# Nanobody substitutions against an AlpA family phage regulatory protein

The starting design was a nanobody (VHH) modelled with all three CDR loops against an AlpA family phage regulatory protein from Rhodobacterales. Nothing was measured experimentally: structures and binding effects alike were computational predictions.

Target sequence: MPHASTVWVSVDEIALRFGVSRNTVWRWSRTSENKFPNPVRLTPRVTRWRLADIERFEKALAGASSP

Starting binder: QVQLQESGGGLVQPGSSLRLSCAASGFPFEFYSMHWVRQAPGKGPEWVSIISADGERTNYATSVKGRFSISRDNPSKTLYLQMNSLRPEDSAVYYCARSLYFYGRGSQYLHGIDYRGQGTQVTVSS

Backbone model:
Amino acid sequence: MPHASTVWVSVDEIALRFGVSRNTVWRWSRTSENKFPNPVRLTPRVTRWRLADIERFEKALAGASSP
Amino acid sequence: QVQLQESGGGLVQPGSSLRLSCAASGFPFEFYSMHWVRQAPGKGPEWVSIISADGERTNYATSVKGRFSISRDNPSKTLYLQMNSLRPEDSAVYYCARSLYFYGRGSQYLHGIDYRGQGTQVTVSS
């Protein structure tokens, strides 16, 4: 099992958070240009994101958007 | 620097249509939900419409539903508002605005707005 103290979020939770489709979340994950966090395959059937990585991405959007 | 620049406003007669545009720059447009907000003279801001970052979800204020249509083009970083069947009460300065999140519930959209443009004037004269 991954670290017990790590908060994991699903594709559905990310989709709800940003208001986009699941397919959009997967597309963001494949597009390195945008630097969306890479998911982690926790088991062969389970893929998740670290909440801390999502939060870091959100902070970078807010800060880096002011050139 | 974040910039949102609205255009397409003008003076029109009741029943007319008008299309507003908003050019975005200085931020990764494709990750943000976008809004139209309007403010009539002597009134507070009124939320009009939201579109999700991927363009797949939209919502409208009841006063404009069925008449207005929000859309976006992520490659050109442009937000649109098609306004049909315009009425004198639609007269206002229309602002383009962004928010990072799209909450699937409630009308708290104004709370998530962190930047808005300078606005474009729409006047519907009867």
């Amino acid at each position: 099992m991954p670290h017990a103290s790590t908060v994991w979020v699903s594709v559905d939770e990310i989709a709800l958070r940003f208001g986009v489709s699941r397919n959009t979340v997967w597309r963001w994950s494949r597009t390195s240009e945008n630097k969306f966090p890479n998911p982690v395959r926790l088991t062969p059937r389970v893929t998740r994101w670290r909440l801390a990585d999502i939060e870091r991405f959100e902070k970078a959007l807010a800060g880096a958007s002011s050139p | 620097q974040v910039q949102l620049q609205e255009s397409g406003g003008g003076l029109v007669q009741p029943g007319s249509s008008l299309r507003l545009s908003c050019a975005a720059s200085g931020f990764p447009f494709e990750f943000y939900s976008m809004h139209w907000v309007r403010q009539a003279p002597g009134k507070g801001p009124e939320w009009v419409s939201i579109i999700s970052a991927d363009g797949e979800r939209t919502n409208y204020a009841t006063s404009v539903k069925g008449r207005f249509s929000i859309s976006r083009d992520n490659p050109s970083k442009t937000l649109y508002l098609q306004m049909n069947s315009l009425r004198p009460e639609d007269s206002a300065v229309y602002y383009c605005a962004r928010s990072l999140y799209f909450y699937g519930r409630g009308s708290q959209y104004l709370h998530g707005i962190d930047y808005r443009g300078q606005g474009t004037q729409v006047t519907v004269s009867s």

In the binder's CDR1 (numbered sequentially, not by an antibody scheme), Phe31 sat among target Trp28, Asn34, Phe57 and Leu61, and Pro28 also met Leu61. In CDR2, Asp54 lay against target Val20 and Thr24, hydrogen bonding to Thr24 and the Ser21 backbone. In CDR3, Leu100 touched target Phe18 and Glu58, Tyr101 met Arg17 and hydrogen bonded to Glu58, and Phe102 covered Gly19. Framework residues Gln1 and Val2 reached target Pro67 and Ser65, respectively.

Each design was built on and compared with the baseline, the best design up to that point. All substitutions were in the binder.

## 1. p.Phe31Leu and p.Tyr32His

With p.Phe31Leu and p.Tyr32His introduced in CDR1, predicted affinity for the target fell. Leu31 kept target Trp28, Asn34 and Phe57 but lost Leu61. Tyr32 had grazed target Leu61, Ala62 and Ser65, whereas His32 grazed only Leu61. Poorer hydrophobic coverage may have been responsible, though the effects were not separated. Neither substitution was kept.

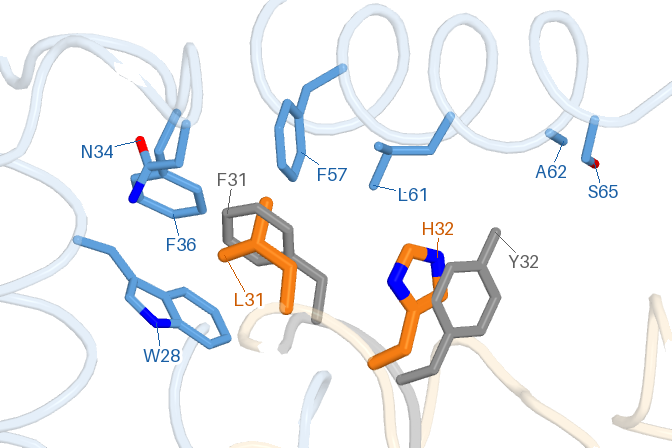
Binder p.Phe31Leu and p.Tyr32His near target Trp28, Phe57 and Leu61, with old side chains gray, new ones orange and target residues blue. In every panel, a dashed line is a polar contact in that particular model; only those that persist from model to model count as bonds in the text.

## 2. p.Phe31Lys

The next substitution was p.Phe31Lys, and predicted affinity worsened sharply. The variant could not be placed reliably on the target, so its contacts were unknown. Phe31 had occupied a largely aromatic and aliphatic patch, where burying a charged amine would probably be costly. The baseline stood.

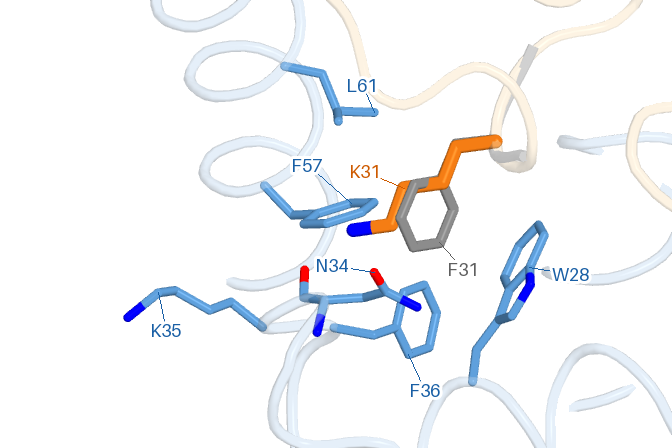
Binder p.Phe31Lys, overlaid on the earlier pose, near target Trp28, Asn34, Phe57 and Leu61.

## 3. p.Tyr32Phe

With p.Tyr32Phe, the design was predicted to rank above the baseline as a binder. The tyrosine's glancing contacts gave way to Phe32 resting against target Leu61, which binder Leu100 now also reached. Removing the hydroxyl plausibly let the ring settle onto this nonpolar helix residue. The design became the baseline.

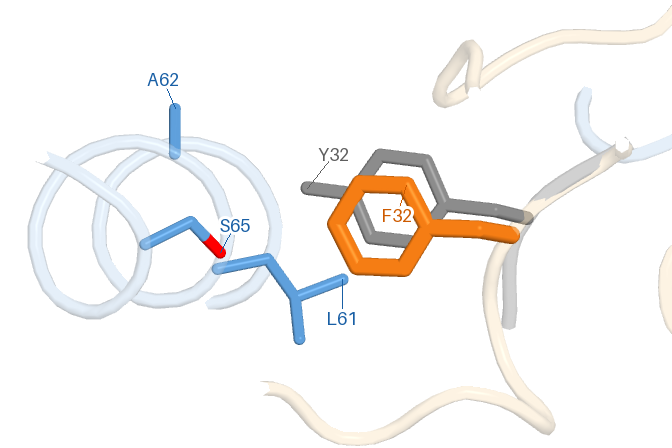
Binder p.Tyr32Phe beside target Leu61, Ala62 and Ser65.

## 4. p.Pro28Met and p.Ser52Gly

Together, p.Pro28Met and p.Ser52Gly improved predicted binding. In CDR1, the longer, flexible Met28 retained target Leu61 and added Asn34. In CDR2, Gly52 gave up the serine's hydrogen bond to the target Gly19 backbone and only brushed Phe18 and Gly19.

Nearby, binder Ala53 gained a backbone-to-backbone hydrogen bond with target Phe18, Asp54 bonded to the target Ser21 side chain, and Arg57 met target Gly19. Glycine may have let CDR2 seat more closely, but neither substitution could be credited alone. Both were carried forward.

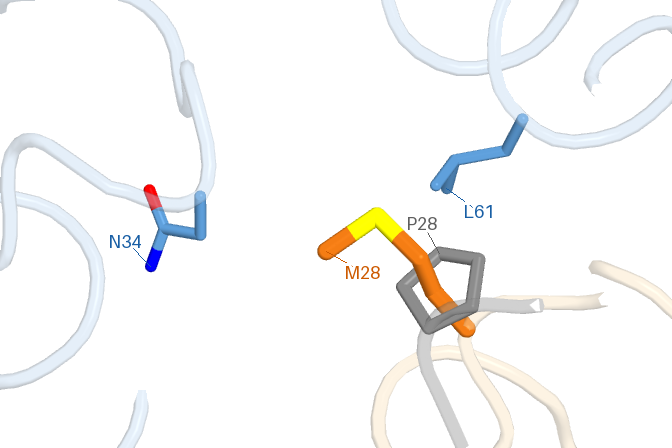
Binder p.Pro28Met beside target Asn34 and Leu61.

## 5. p.Phe31His and p.Tyr101Leu

With p.Phe31His and p.Tyr101Leu introduced, computed affinity fell steeply. His31 touched the same target residues as phenylalanine, but with a more polar ring. In CDR3, Leu101 kept target Arg17 and lost all contact with Glu58. Binder Ala53 also lost its bond to target Phe18, while Arg57 gained one to the target Val20 backbone. Either substitution could have caused the decline, and both were dropped.

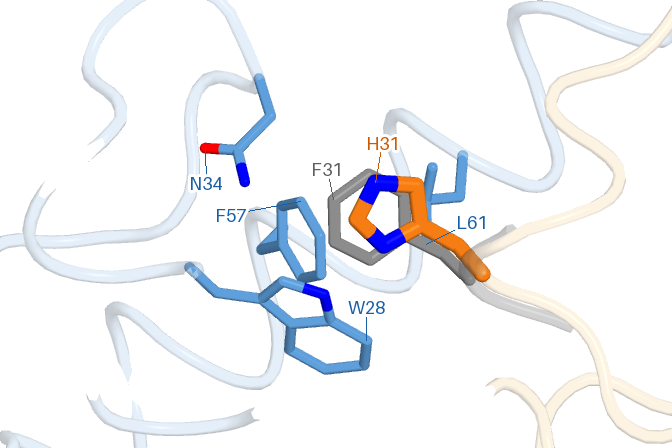
Binder p.Phe31His among target Trp28, Asn34, Phe57 and Leu61.

## 6. p.Arg57Leu and p.Tyr101Leu

This design carried p.Arg57Leu and p.Tyr101Leu, and predicted affinity was roughly maintained. In CDR2, Leu57 lay on target Gly19 as arginine had. Leu101 again kept target Arg17 while losing the packing and hydrogen bond with Glu58. That bond therefore looked dispensable, pointing to His31 as the likelier problem in design 5. The baseline was unchanged.

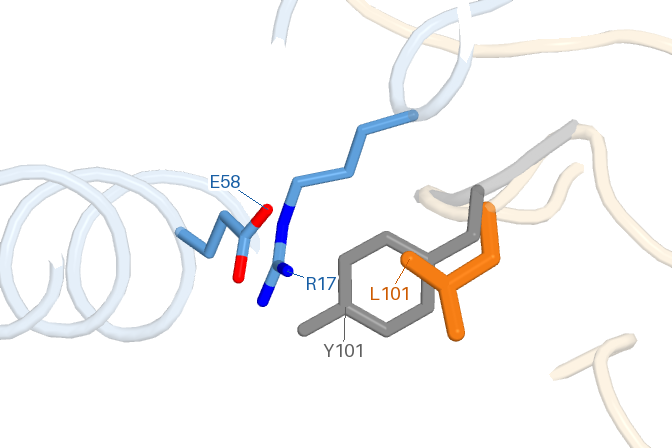
Binder p.Tyr101Leu near target Arg17 and Glu58.

## 7. p.Phe31His and p.Tyr101Phe

With p.Phe31His and p.Tyr101Phe, the binder was expected to rank far below the baseline. His31 again kept its target neighbours, and Phe101 touched target Arg17 and Glu58 without the hydrogen bond. New contacts from binder Val2 and Arg98 to target Ser65 did not compensate. Histidine's polar nitrogens probably suited the hydrophobic patch poorly, although His31 was never tested alone. The pair was discarded.

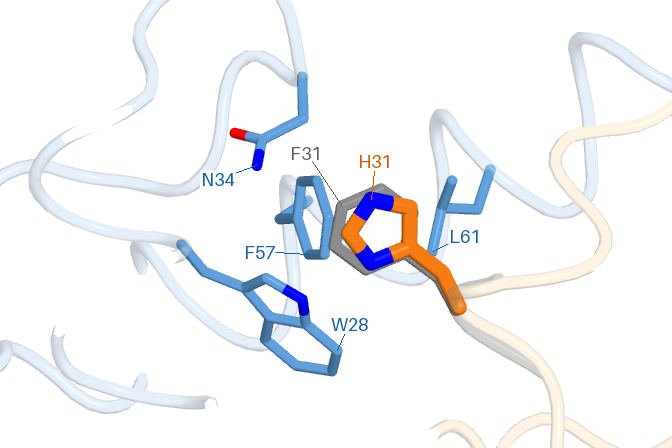
Binder p.Phe31His with target Trp28, Asn34, Phe57 and Leu61.

## 8. p.Arg57Asn

On its own, p.Arg57Asn had essentially no effect on predicted binding. Arginine's packing against target Gly19 was replaced by a hydrogen bond from Asn57 to that residue's backbone. Binder Val2 also touched target Ser65, and binder Arg98 hydrogen bonded to it. Such bonds may gain little when they merely replace bonds to water. The baseline retained Arg57.

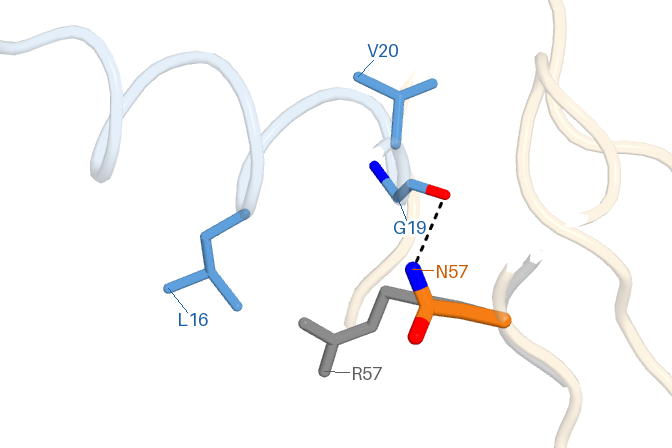
Binder p.Arg57Asn near target Leu16, Gly19 and Val20.

## 9. p.Ala53Tyr

With p.Ala53Tyr introduced in CDR2, predicted affinity dropped heavily. Ala53 had rested against target Trp28 while bonding through its backbone to Phe18. The variant had no dependable modelled position, but a likely explanation was that a phenol ring could not fit where a methyl group had sat. Alanine stayed.

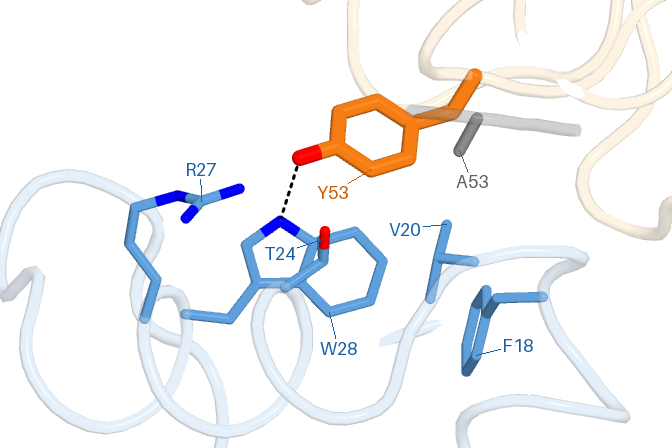
Binder p.Ala53Tyr with target Phe18, Val20, Thr24, Arg27 and Trp28.

## 10. p.Asp54Arg

Next came p.Asp54Arg, and modelled affinity worsened greatly. Arg54 still touched target Val20 and Thr24 but lost the aspartate's hydrogen bonds to Ser21 and Thr24, and it brought a positive charge close to target Arg27. Binder Glu56 picked up contact with Val20 and bonds to Ser21 without rescuing the design. Lost bonds and repulsion probably both contributed, and Asp54 was retained.

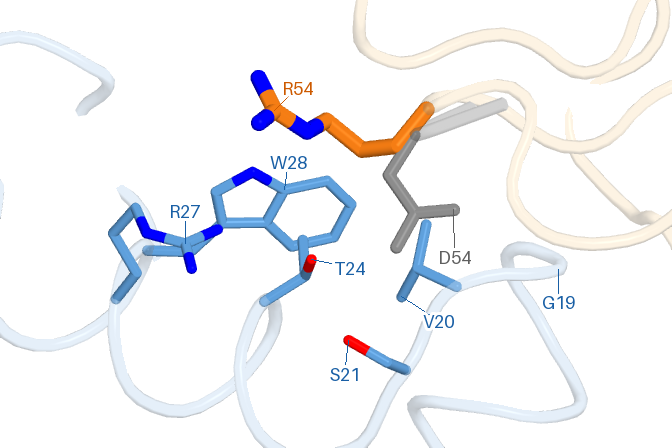
Binder p.Asp54Arg near target Val20, Ser21, Thr24 and Arg27.

## 11. p.Asp54Leu

With p.Asp54Leu, the binder was predicted to rank far below the baseline. Leu54 likewise lay against target Val20 and Thr24 without the hydrogen bonds, and binder Glu56 again engaged Val20 and Ser21. Because leucine is neutral, repulsion could not explain both results at this position. Loss of the hydrogen-accepting carboxylate was the likelier common cause. The baseline stood.

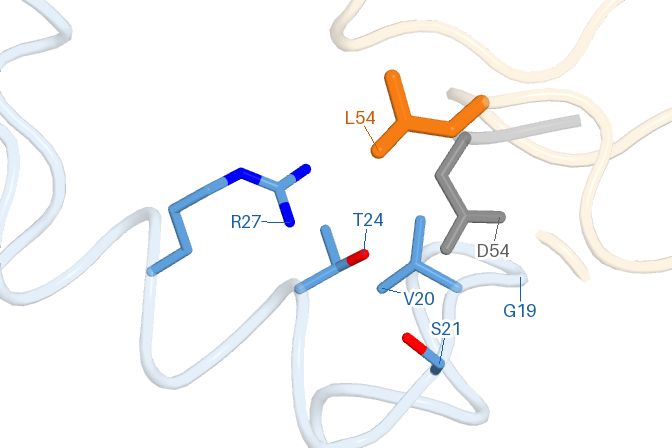
Binder p.Asp54Leu near target Val20, Ser21 and Thr24.

## 12. p.Phe27Arg and p.Phe31Leu

Combining p.Phe27Arg and p.Phe31Leu in CDR1 greatly weakened predicted binding. The Phe27 backbone had hydrogen bonded to target Ser66, whereas Arg27 made no lasting contact. Leu31 kept target Trp28, Asn34 and Leu61 but lost Phe57, and binder Ala53 lost its bond to target Phe18. As in design 1, leucine seemed too small to span the patch, though its share of the loss was unresolved. Neither substitution was kept.

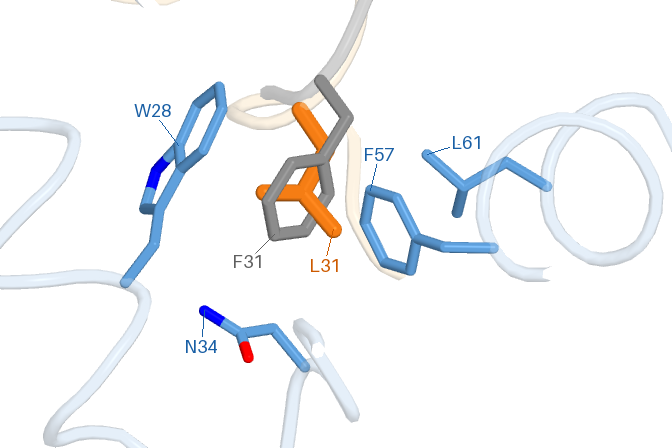
Binder p.Phe31Leu among target Trp28, Asn34, Phe57 and Leu61.

## 13. p.Tyr101Thr

With p.Tyr101Thr introduced in CDR3, predicted affinity rose. The smaller Thr101 kept target Arg17 but gave up the packing and hydrogen bond with Glu58, while binder Arg57 gained a bond to the target Val20 backbone. The contacts did not clearly explain the gain, since Leu101 had touched the target similarly in design 6 without an improvement. This design became the baseline.

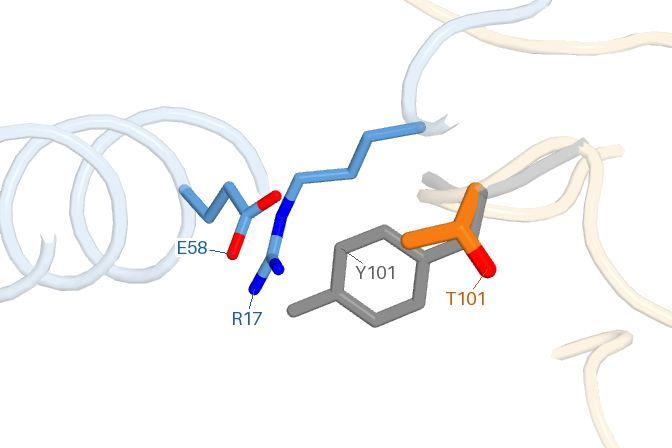
Binder p.Tyr101Thr near target Arg17 and Glu58.

## 14. p.Arg57Asn and p.Tyr103Ile

The substitutions here were p.Arg57Asn and p.Tyr103Ile, and computed affinity improved. Arg57 had touched target Leu16 and Gly19 and bonded to the Val20 backbone; Asn57 instead lay against Gly19 and bonded to its backbone. In CDR3, Ile103 kept the tyrosine's contacts with target Leu16 and Arg17. Binder Phe102 gained target Phe18, while Thr101 lost target Arg17.

Asn57 had been neutral in design 8, so the compact isoleucine may have helped by letting CDR3 repack. However, the baseline had since changed, and Ile103 was not tested alone. Both were carried forward.

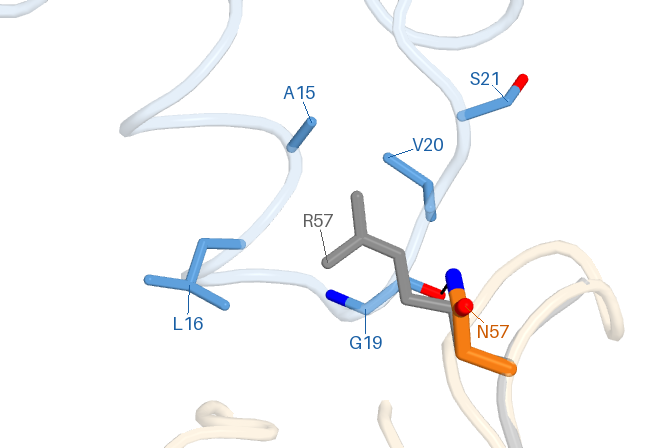
Binder p.Arg57Asn beside target Leu16, Gly19 and Val20.

## 15. p.Asp54Ser and p.Asn57Ser

With p.Asp54Ser and p.Asn57Ser, the binder was expected to rank below the baseline. Ser54 kept only target Val20, losing Ser21 and Thr24, and Ser57 touched target Gly19 without a hydrogen bond. Binder Glu56 again bonded to Ser21. Although polar, the serines were probably too short to reproduce the original bonds. Neither was adopted.

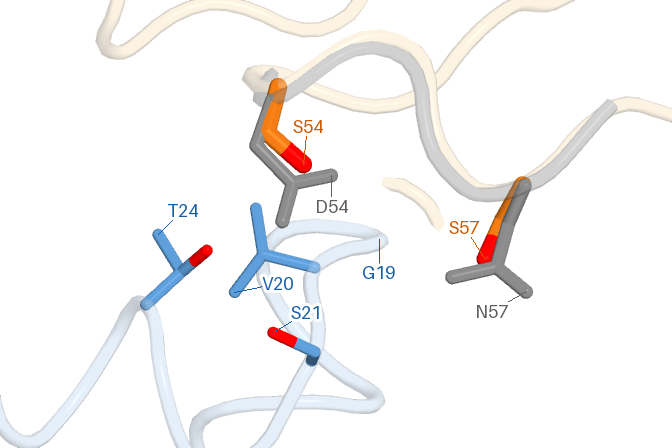
Binder p.Asp54Ser and p.Asn57Ser near target Gly19, Val20, Ser21 and Thr24.

## 16. p.Ala53Met

The substitution p.Ala53Met severely weakened modelled binding. Met53 kept the backbone bond to target Phe18 and the contact with Trp28, and added packing against Phe18. However, binder Met28 lost target Asn34, and Asp54 lost its bond to the target Ser21 side chain. The extra bulk apparently disturbed the fit elsewhere, so alanine remained.

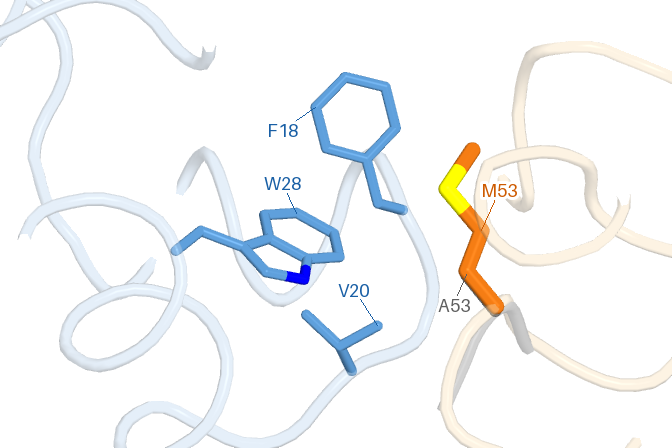
Binder p.Ala53Met beside target Phe18, Val20 and Trp28.

## 17. p.Phe31Leu and p.Ala53Met

With p.Phe31Leu and p.Ala53Met introduced, predicted affinity fell sharply. Binder Phe31 and Ala53 had both touched target Trp28, but shrinking one apparently did not offset enlarging the other. The modelled complex was too uncertain to assign new contacts, and the baseline was unchanged.

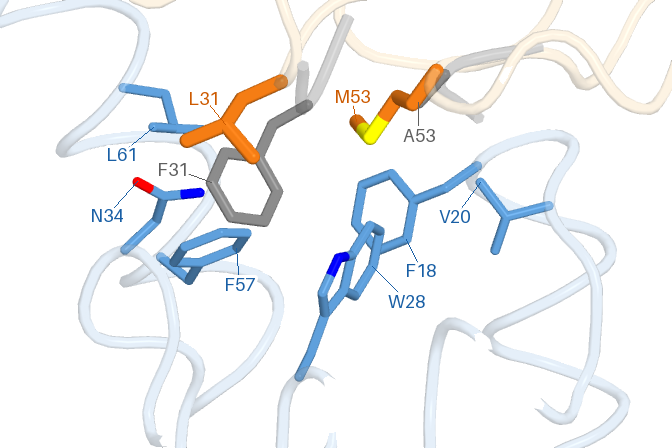
Binder p.Phe31Leu and p.Ala53Met with target Phe18, Trp28, Phe57 and Leu61.

## The final design and what the target favored

Design 14 was the best overall and was predicted to bind far better than the start. It carried p.Pro28Met, p.Tyr32Phe, p.Ser52Gly, p.Arg57Asn, p.Tyr101Thr and p.Tyr103Ile, and its interface was modelled with confidence.

Final binder: QVQLQESGGGLVQPGSSLRLSCAASGFMFEFFSMHWVRQAPGKGPEWVSIIGADGENTNYATSVKGRFSISRDNPSKTLYLQMNSLRPEDSAVYYCARSLTFIGRGSQYLHGIDYRGQGTQVTVSS

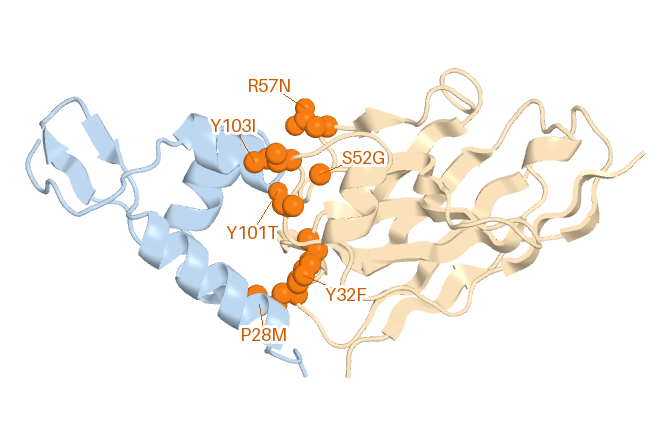
The whole final complex, with the target pale blue, the binder pale orange and side chains that differ from the start as orange spheres.

In CDR1, the predictions favored hydrophobic side chains: Phe31 spanning target Trp28, Asn34, Phe57 and Leu61, with Met28 and Phe32 also covering Leu61. In CDR2, they favored a small Ala53, its backbone bonded to target Phe18, and the Asp54 carboxylate bonded to target Ser21 and Thr24. Gly52 accompanied this arrangement, while binder position 57 tolerated arginine, leucine or asparagine.

In CDR3, the favored arrangement placed Leu100 on target Glu58 and Leu61, and Ile103 on target Leu16 and Arg17. Phe102 covered target Phe18 and Gly19 and bonded backbone to backbone with Arg17. Threonine was preferred to tyrosine at binder position 101, despite touching less of the target.

The predictions argued against smaller, polar or charged replacements for binder Phe31, added bulk at position 53, and removal of the carboxylate at position 54.